# A nanobody interface with a DUF2442 protein

Our target is a DUF2442 domain-containing protein from Selenomonas, and the sequence here may represent just one of its domains. The site is a face of beta strands with exposed hydrophobic side chains, bordered by charged residues, a short helical stretch and the chain's C-terminal tail.

Target sequence: MLSIKINKVIPMDDMKLLVFFENGSVKQFDVGALSKDCPEFEVLRDPAIFQCVEVEPGGYGIAWNDELDCSEGELWENSIDISSK

The starting nanobody: EVQLVESGGGLVQPGGSLTLSCAASGSISGAELLAWYRQAPGKKRELVAGILNEDQTFYMDSVKGRFTISRDNAKNSVYLQMNSLRAEDTAVYYCTATVYNDGPLRWLMYWGQGTLVTVSS

This is the structural model for those sequences.
């Protein structure tokens, strides 16, 4: 039930992402906070890498490169809701 | 390259209204996201509201129902209508544009210089 495709990801200030889901939900994800618990994400402190984020083909994840990605489920569960209502 | 210039800031009483404008030097129709951030004294900059190139809008909970973001592509401008202002809305407000490109940095973010809004009795 939580397999909702990602339409778009946009990198923001302070190592944050805006994630737009196909059901209309908008969430903010804090990569900086995540990297404290997941050392493999510390490379994302480099803007040259962070700003390369793309939605993976099919929409079930995002990736910065071939080795570093994050699933739609992780984004959904660990992000803060932003609502247009 | 996009240059952004904010205007419309000033002193306003609680409960009052103010409209911020942001004039761009390049076309804003190509930006994936146009947004307003704000920074209160001693605080980190925070996202306030945004509008996508498909005209979908979103707002942080602290301003939802009170603020409205809009754009006018013909005037190459972005606006923030602020109603029912509160003391906690006091901040420097920044216009931003986030552009997708084909270069090695997929995303580029452009910032204006900021305009001060003070909400005080």
């Amino acid at each position: 039930m939580l397999s909702i495709k990602i339409n778009k990801v946009i990198p923001m200030d302070d190592m944050k992402l805006l994630v737009f889901f196909e059901n209309g939900s908008v969430k903010q994800f804090d990569v900086g906070a995540l990297s404290k618990d997941c050392p493999e994400f510390e490379v994302l402190r480099d803007p040259a890498i962070f700003q390369c984020v793309e939605v993976e083909p099919g929409g079930y994840g995002i990736a910065w490169n071939d080795e570093l990605d994050c699933s739609e489920g992780e984004l959904w569960e660990n992000s803060i809701d932003i609502s247009s209502k | 390259e996009v240059q952004l210039v904010e205007s419309g800031g000033g002193l306003v009483q609680p409960g009052g209204s103010l409209t911020l404008s942001c004039a761009a030097s390049g076309s804003i129709s190509g930006a994936e996201l146009l947004a307003w951030y704000r920074q209160a004294p001693g605080k980190k900059r925070e996202l306030v509201a945004g509008i996508l190139n498909e005209d979908q809008t979103f707002y942080m909970d602290s301003v939802k129902g009170r603020f409205t973001i809009s754009r006018d592509n013909a005037k190459n401008s972005v606006y923030l209508q602020m109603n029912s202002l509160r003391a906690e809305d006091t901040a420097v407000y920044y216009c931003t544009a986030t552009v997708y490109n084909d270069g090695p940095l997929r995303w580029l973010m452009y910032w204006g210089q900021g305009t001060l809004v003070t909400v005080s009795s």

Every structure and binding effect here is computed, not measured. Residues are numbered sequentially along each chain, without an antibody numbering scheme.

At the start, binder residues Leu33, Leu47, Leu52 and Phe58 cover target Ile10, Met12, Leu18 and Phe20. The binder's framework residues Lys44 and Arg45 pair with target Asp14 and Asp13, while CDR3 lies along target Gln51 to Glu54. Each variant is built on, and compared with, the best design so far, which we call the template.

## The strand face and the tail

We begin in CDR1 with asparagine in place of Leu33, and get a poorer predicted binder. Leucine rests against target Ile10 and Met12, whereas asparagine keeps only Ile10. A polar amide is probably a poor cover for these greasy side chains, and the template keeps its leucine.

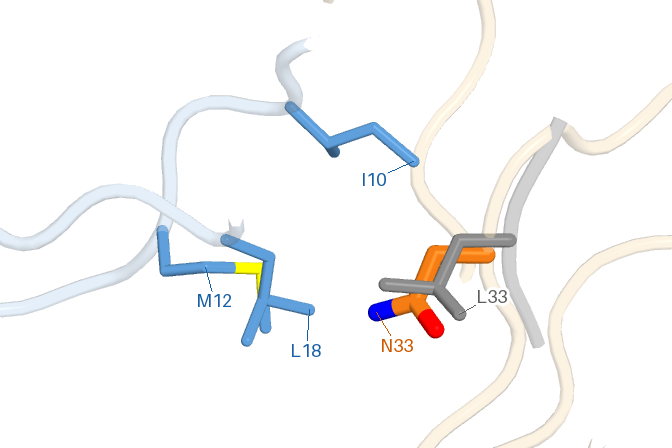
Asparagine (orange) in place of binder Leu33 (gray), with target Ile10, Met12 and Leu18 (blue). The close-ups each come from a single predicted structure, whose polar contacts are dashed; the text goes by what most predictions agree on, which may be fewer bonds.

In CDR2, tryptophan in place of Tyr59 makes a better predicted binder. Tyrosine only grazes the target's tail. Tryptophan lies against Ser83, Ser84 and Lys85 there, and its backbone hydrogen-bonds to that of Ser83. Binder Thr57 and Gln56 also gain hydrogen bonds to the backbones of target Lys85 and Gly24, respectively. The broad indole plausibly holds the tail where the main chains can pair. This variant becomes the template.

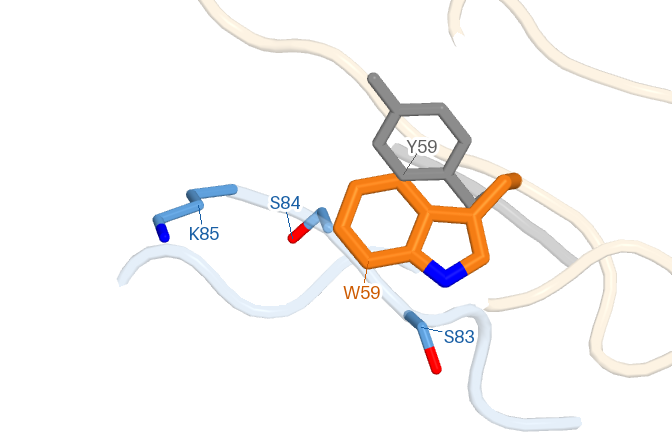
Tryptophan in place of binder Tyr59, with target Ser83, Ser84 and Lys85.

Now take tyrosine in place of Trp59, with serine in place of Met109 in CDR3. This is a far poorer predicted binder. Position 59 loses its hold on the tail, and the backbone bond between binder Thr57 and target Lys85 goes too. The serine may add to the damage, but the contacts do not show how, since either residue at 109 merely brushes target Asp13.

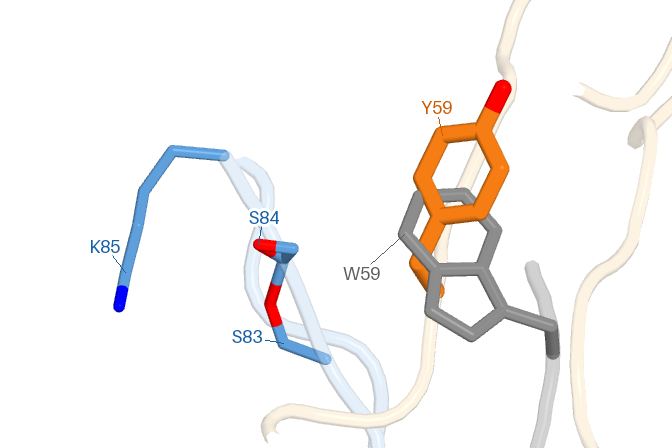
Tyrosine in place of binder Trp59, with target Ser83, Ser84 and Lys85.

Glutamine in place of Thr57, in CDR2, leaves predicted binding about the same. Both residues bond to target Lys85 backbone to backbone, which probably explains why the side chain matters little. Binder Lys64 gains contact with target Ser83 to no clear benefit, and we keep threonine.

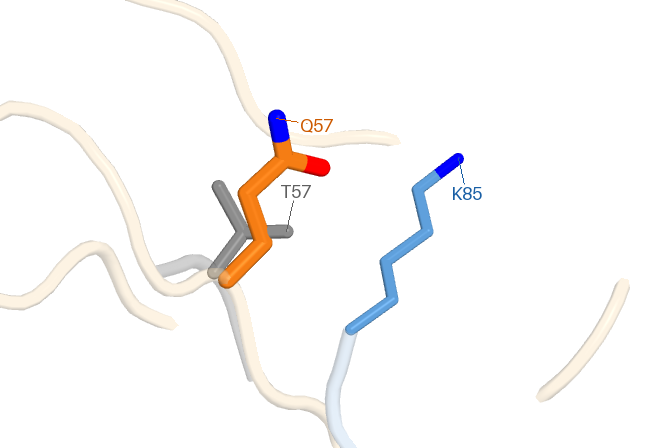
Glutamine in place of binder Thr57, with target Lys85.

With aspartate in place of Asn53 and leucine in place of Trp59, both in CDR2, we have a poorer predicted binder. Position 53 gives up a faint contact with target Lys8. Leucine hardly reaches the tail, and both backbone bonds to it disappear. Hydrophobicity alone may be insufficient at 59, though we cannot separate the two mutations.

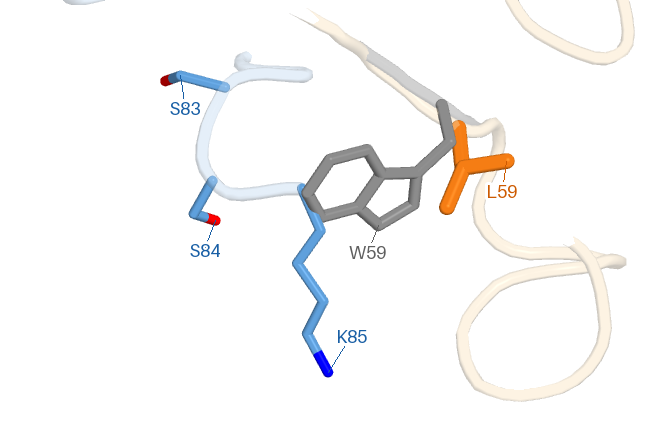
Leucine in place of binder Trp59, with target Ser83, Ser84 and Lys85.

Glutamine in place of Trp59, together with asparagine in place of Arg106 in CDR3, yields a much poorer predicted binder. Asparagine trades the arginine's salt bridge with target Glu54 for hydrogen bonds to target Gln51, Cys52 and Glu54. Meanwhile, glutamine only skims the tail. The new polar contacts apparently cannot offset what the pair gives up.

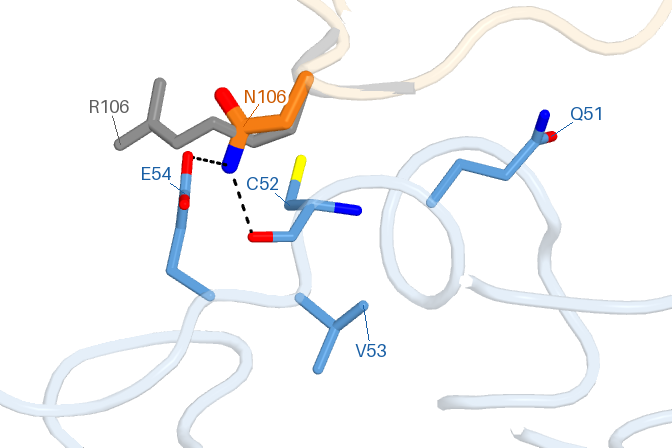
Asparagine in place of binder Arg106, with target Gln51, Cys52, Val53 and Glu54.

## The hydrophobic patch and its borders

Back in CDR1, the variant with glycine in place of Leu33 is a poorer predicted binder. In this template, leucine covers target Ile10, Met12 and Leu18, while glycine scarcely meets Ile10. As with asparagine, the likely cost is lost nonpolar packing, and glycine may also loosen the backbone.

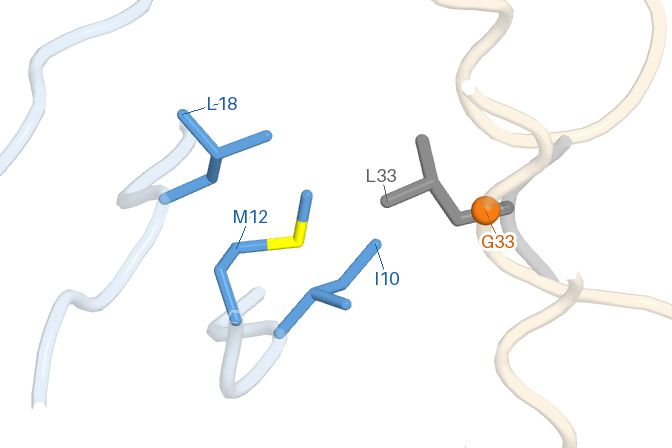
Glycine in place of binder Leu33, with target Ile10, Met12 and Leu18.

Put phenylalanine in place of Leu33 and leucine in place of Phe58, in CDR2, and we have a comparable predicted binder. The new ring at 33 contacts target Ile10 and Leu18, though not Met12. Leucine at 58 keeps the same target partners: Leu18, Phe20, Ile82 and Ser84. Both positions seem to accept another hydrophobic shape, at least in combination. Neither mutation is carried forward.

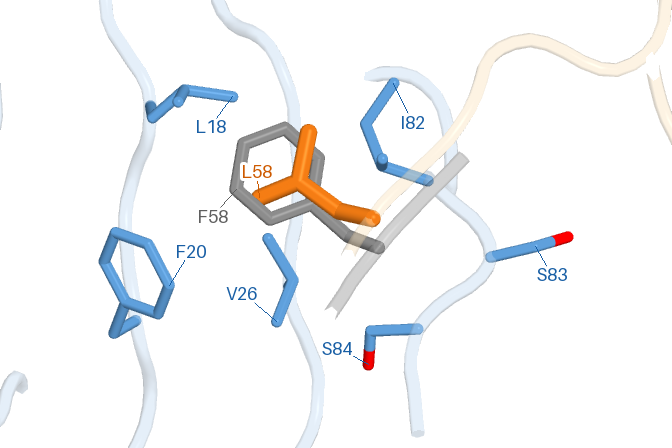
Leucine in place of binder Phe58, with target Leu18, Phe20, Val26 and Ile82 to Ser84.

Serine in place of Leu52, also in CDR2, makes little difference to predicted binding. Serine still meets target Phe20 but lets go of target Lys8, which now hydrogen-bonds to binder Asn53. One contact may be compensating for the other, and the template is unchanged.

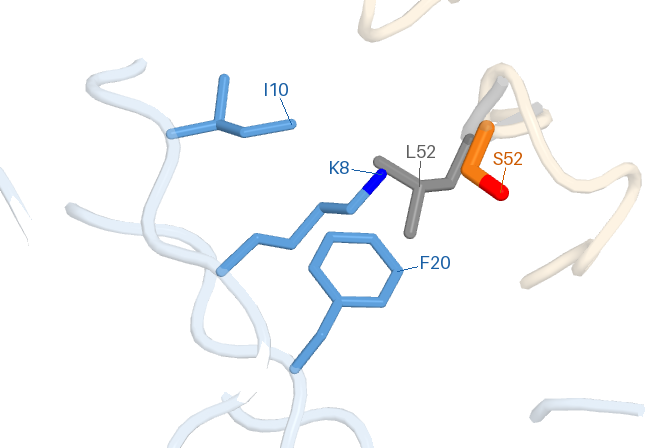
Serine in place of binder Leu52, with target Lys8, Ile10 and Phe20.

Next come phenylalanine in place of Trp59 and tyrosine in place of Arg106, giving a poorer predicted binder. Phenylalanine makes a backbone bond with target Ile82 but lacks the indole's packing along the tail. Tyrosine leans on target Gln51, and the salt bridge to target Glu54 is gone. Either change could contribute, but a smaller aromatic ring again fails to reproduce the tryptophan's contacts.

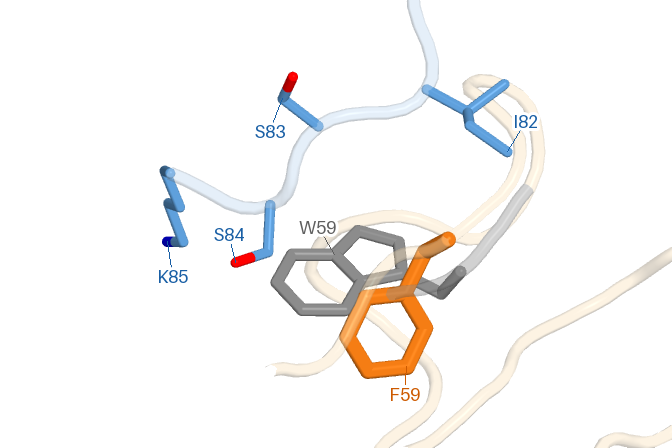
Phenylalanine in place of binder Trp59, with target Ile82 to Lys85.

A variant with glutamine in place of Thr57 and leucine in place of Trp107, in CDR3, is a poorer predicted binder. This tryptophan spans target Ile10, Pro11 and Gln51 and hydrogen-bonds to the backbones of target Gln51 and Val53. Leucine makes only glancing contact, and binder Tyr100 also loses target Glu54. Since the glutamine alone is neutral, the mutation at 107 is the likely cause.

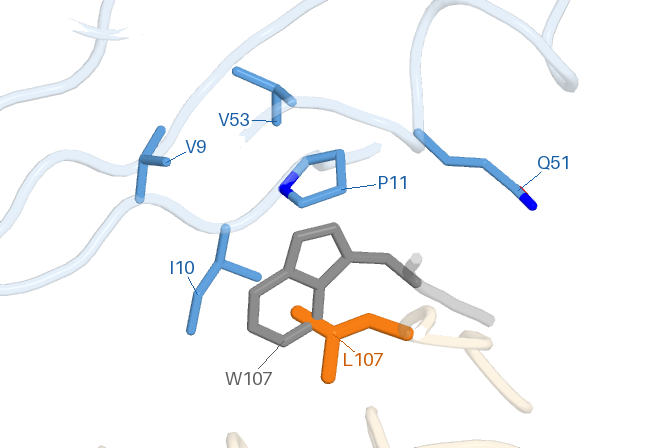
Leucine in place of binder Trp107, with target Val9, Ile10, Pro11, Gln51 and Val53.

Combining threonine in place of Phe58 with lysine in place of Met109 produces a far poorer predicted binder. Threonine stays on the tail and bonds to the backbone of target Ser83, but it no longer covers target Leu18 and Phe20. Lysine sits near target Asp13 without forming a salt bridge. Uncovering the hydrophobic patch is a plausible cost, although the lysine may share the blame.

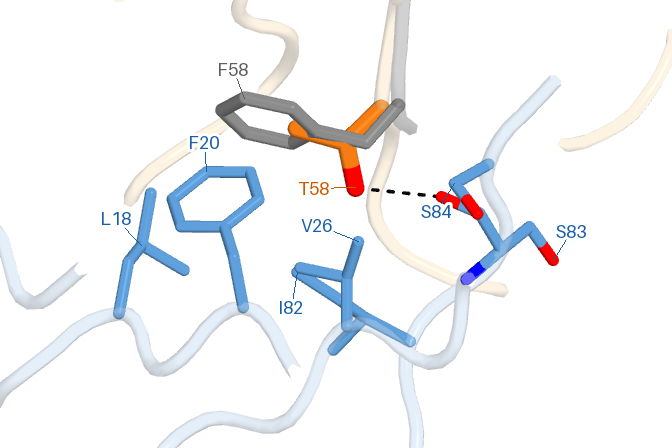
Threonine in place of binder Phe58, with target Leu18, Phe20, Val26 and Ile82 to Ser84.

With valine in place of Leu33 and leucine in place of Arg106, predicted binding holds roughly level. Valine retains target Ile10 and Leu18, consistent with a preference for nonpolar side chains at 33. Leucine at 106 gives up the salt bridge to target Glu54, so that bridge appears dispensable in this setting. We stay with the template.

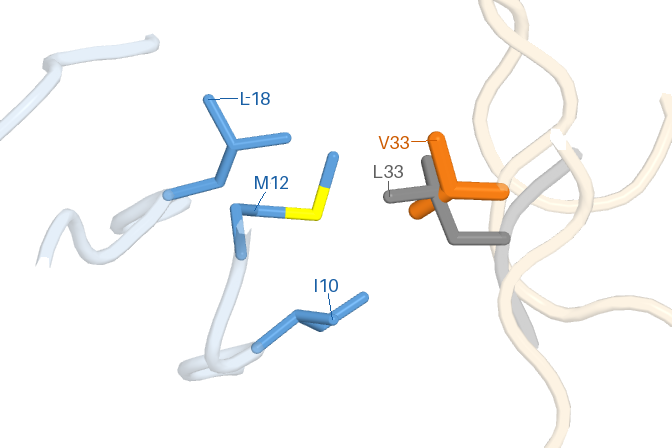
Valine in place of binder Leu33, with target Ile10, Met12 and Leu18.

## Around the polar rim

Threonine in place of Leu52, paired with serine in place of Thr98 in CDR3, gives a better predicted binder. Threonine keeps target Phe20 and releases target Lys8, which hydrogen-bonds to binder Asn53. Serine rests more lightly on target Ile10, while binder Met109 settles against target Met12. Smaller side chains may let their neighbors fit better, but the Lys8 bond also appears with serine at 52, without benefit, so the contacts do not fully explain the gain. Both mutations enter the template.

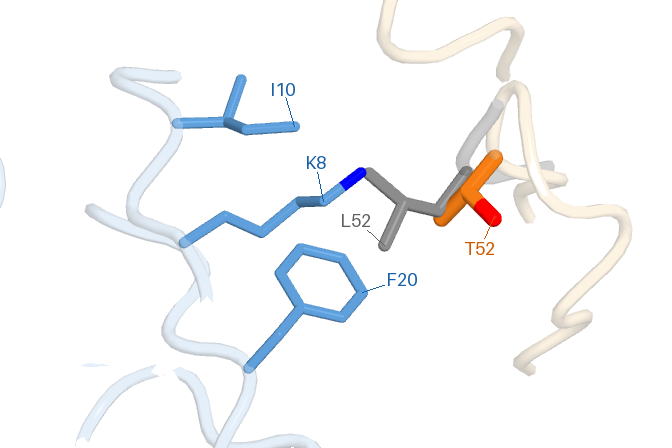
Threonine in place of binder Leu52, with target Lys8, Ile10 and Phe20.

In CDR2, leucine in place of Gln56 and histidine in place of Trp59 make a poorer predicted binder. Leucine exchanges a hydrogen bond to the backbone of target Gly24 for packing against target Phe20 and Val26. Histidine has little contact with the tail, and the main-chain pairing with target Ser83 and Lys85 is lost. These losses seem to outweigh any benefit from the added packing.

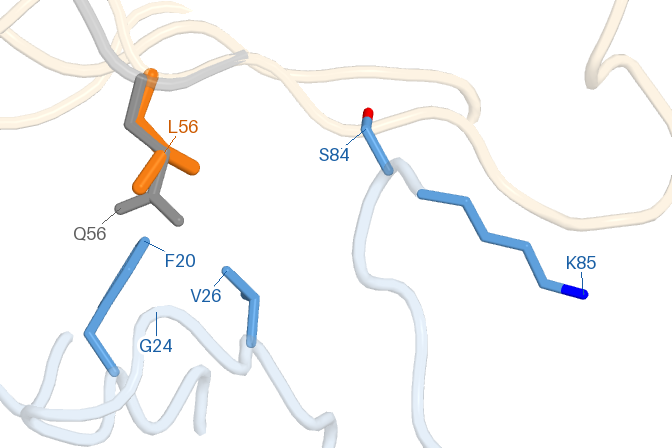
Leucine in place of binder Gln56, with target Phe20, Gly24, Val26, Ser84 and Lys85.

When we take leucine in place of Trp59 and glutamate in place of Tyr100, in CDR3, the result is a poorer predicted binder. Leucine again lets the tail go. Tyrosine both touches and hydrogen-bonds to target Glu54, whereas glutamate finds no lasting partner, perhaps because the two negative charges repel. How the loss divides between the mutations is unknown.

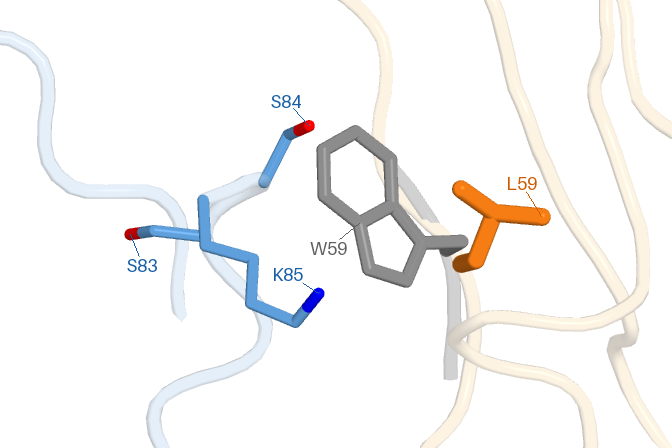
Leucine in place of binder Trp59, with target Ser83, Ser84 and Lys85.

In CDR3, arginine in place of Leu105 and isoleucine in place of Leu108 make a better predicted binder. Leucine at 105 touches target Ala48, while arginine forms a salt bridge with target Glu54, taking that role from binder Arg106. Position 108 has no stable target contact with either side chain. The charge may be better placed at 105, or isoleucine may help shape the loop. Both mutations are kept.

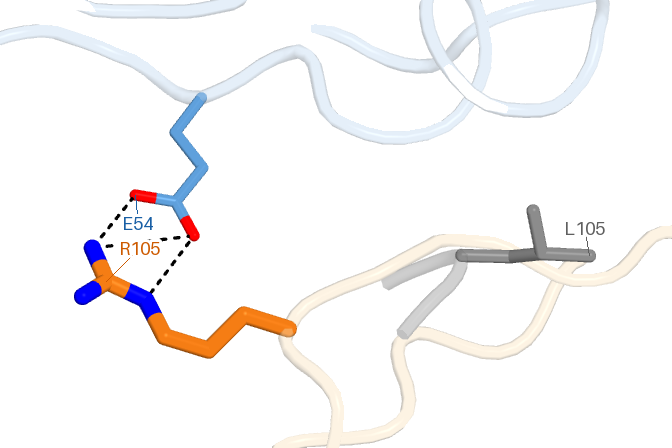
Arginine in place of binder Leu105, with target Glu54 and the old binder overlaid on the new pose.

## The interface as a whole

That variant is the best of the series, a far better predicted binder than the start, with a confidently modelled interface. It carries threonine in place of Leu52, tryptophan in place of Tyr59, serine in place of Thr98, arginine in place of Leu105 and isoleucine in place of Leu108.

Its sequence: EVQLVESGGGLVQPGGSLTLSCAASGSISGAELLAWYRQAPGKKRELVAGITNEDQTFWMDSVKGRFTISRDNAKNSVYLQMNSLRAEDTAVYYCTASVYNDGPRRWIMYWGQGTLVTVSS

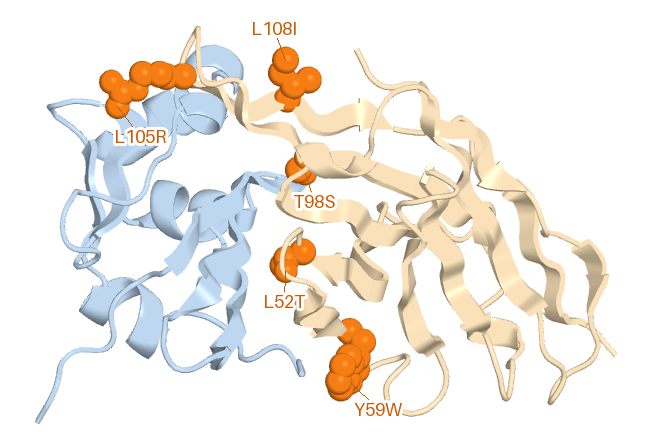
The final complex, with the target pale blue, the binder pale orange and side chains that differ from the start as orange spheres.

So what does this target want? The predictions favor tryptophan at binder position 59, lying along the target's tail and supporting backbone pairing. They also favor tryptophan at 107, reaching from target Ile10 and Pro11 to Gln51. Over the strand face, they prefer hydrophobic side chains: leucine at 33, with valine or phenylalanine tolerated in the combinations tried, and phenylalanine or leucine at 58.

At the rim, the favored design meets target Glu54 with binder Tyr100 and Arg105, alongside isoleucine at 108. It also has small hydroxyl side chains at 52 and 98, whose benefit is shown only as a pair. The framework salt bridges to target Asp13 and Asp14 persist, but no variant tests them.

The predictions argue against replacing either of those tryptophans with something smaller, and against asparagine or glycine at 33. On the less direct evidence of paired mutations, they also discourage a small polar residue at 58, an acid at 100, and serine or lysine at 109.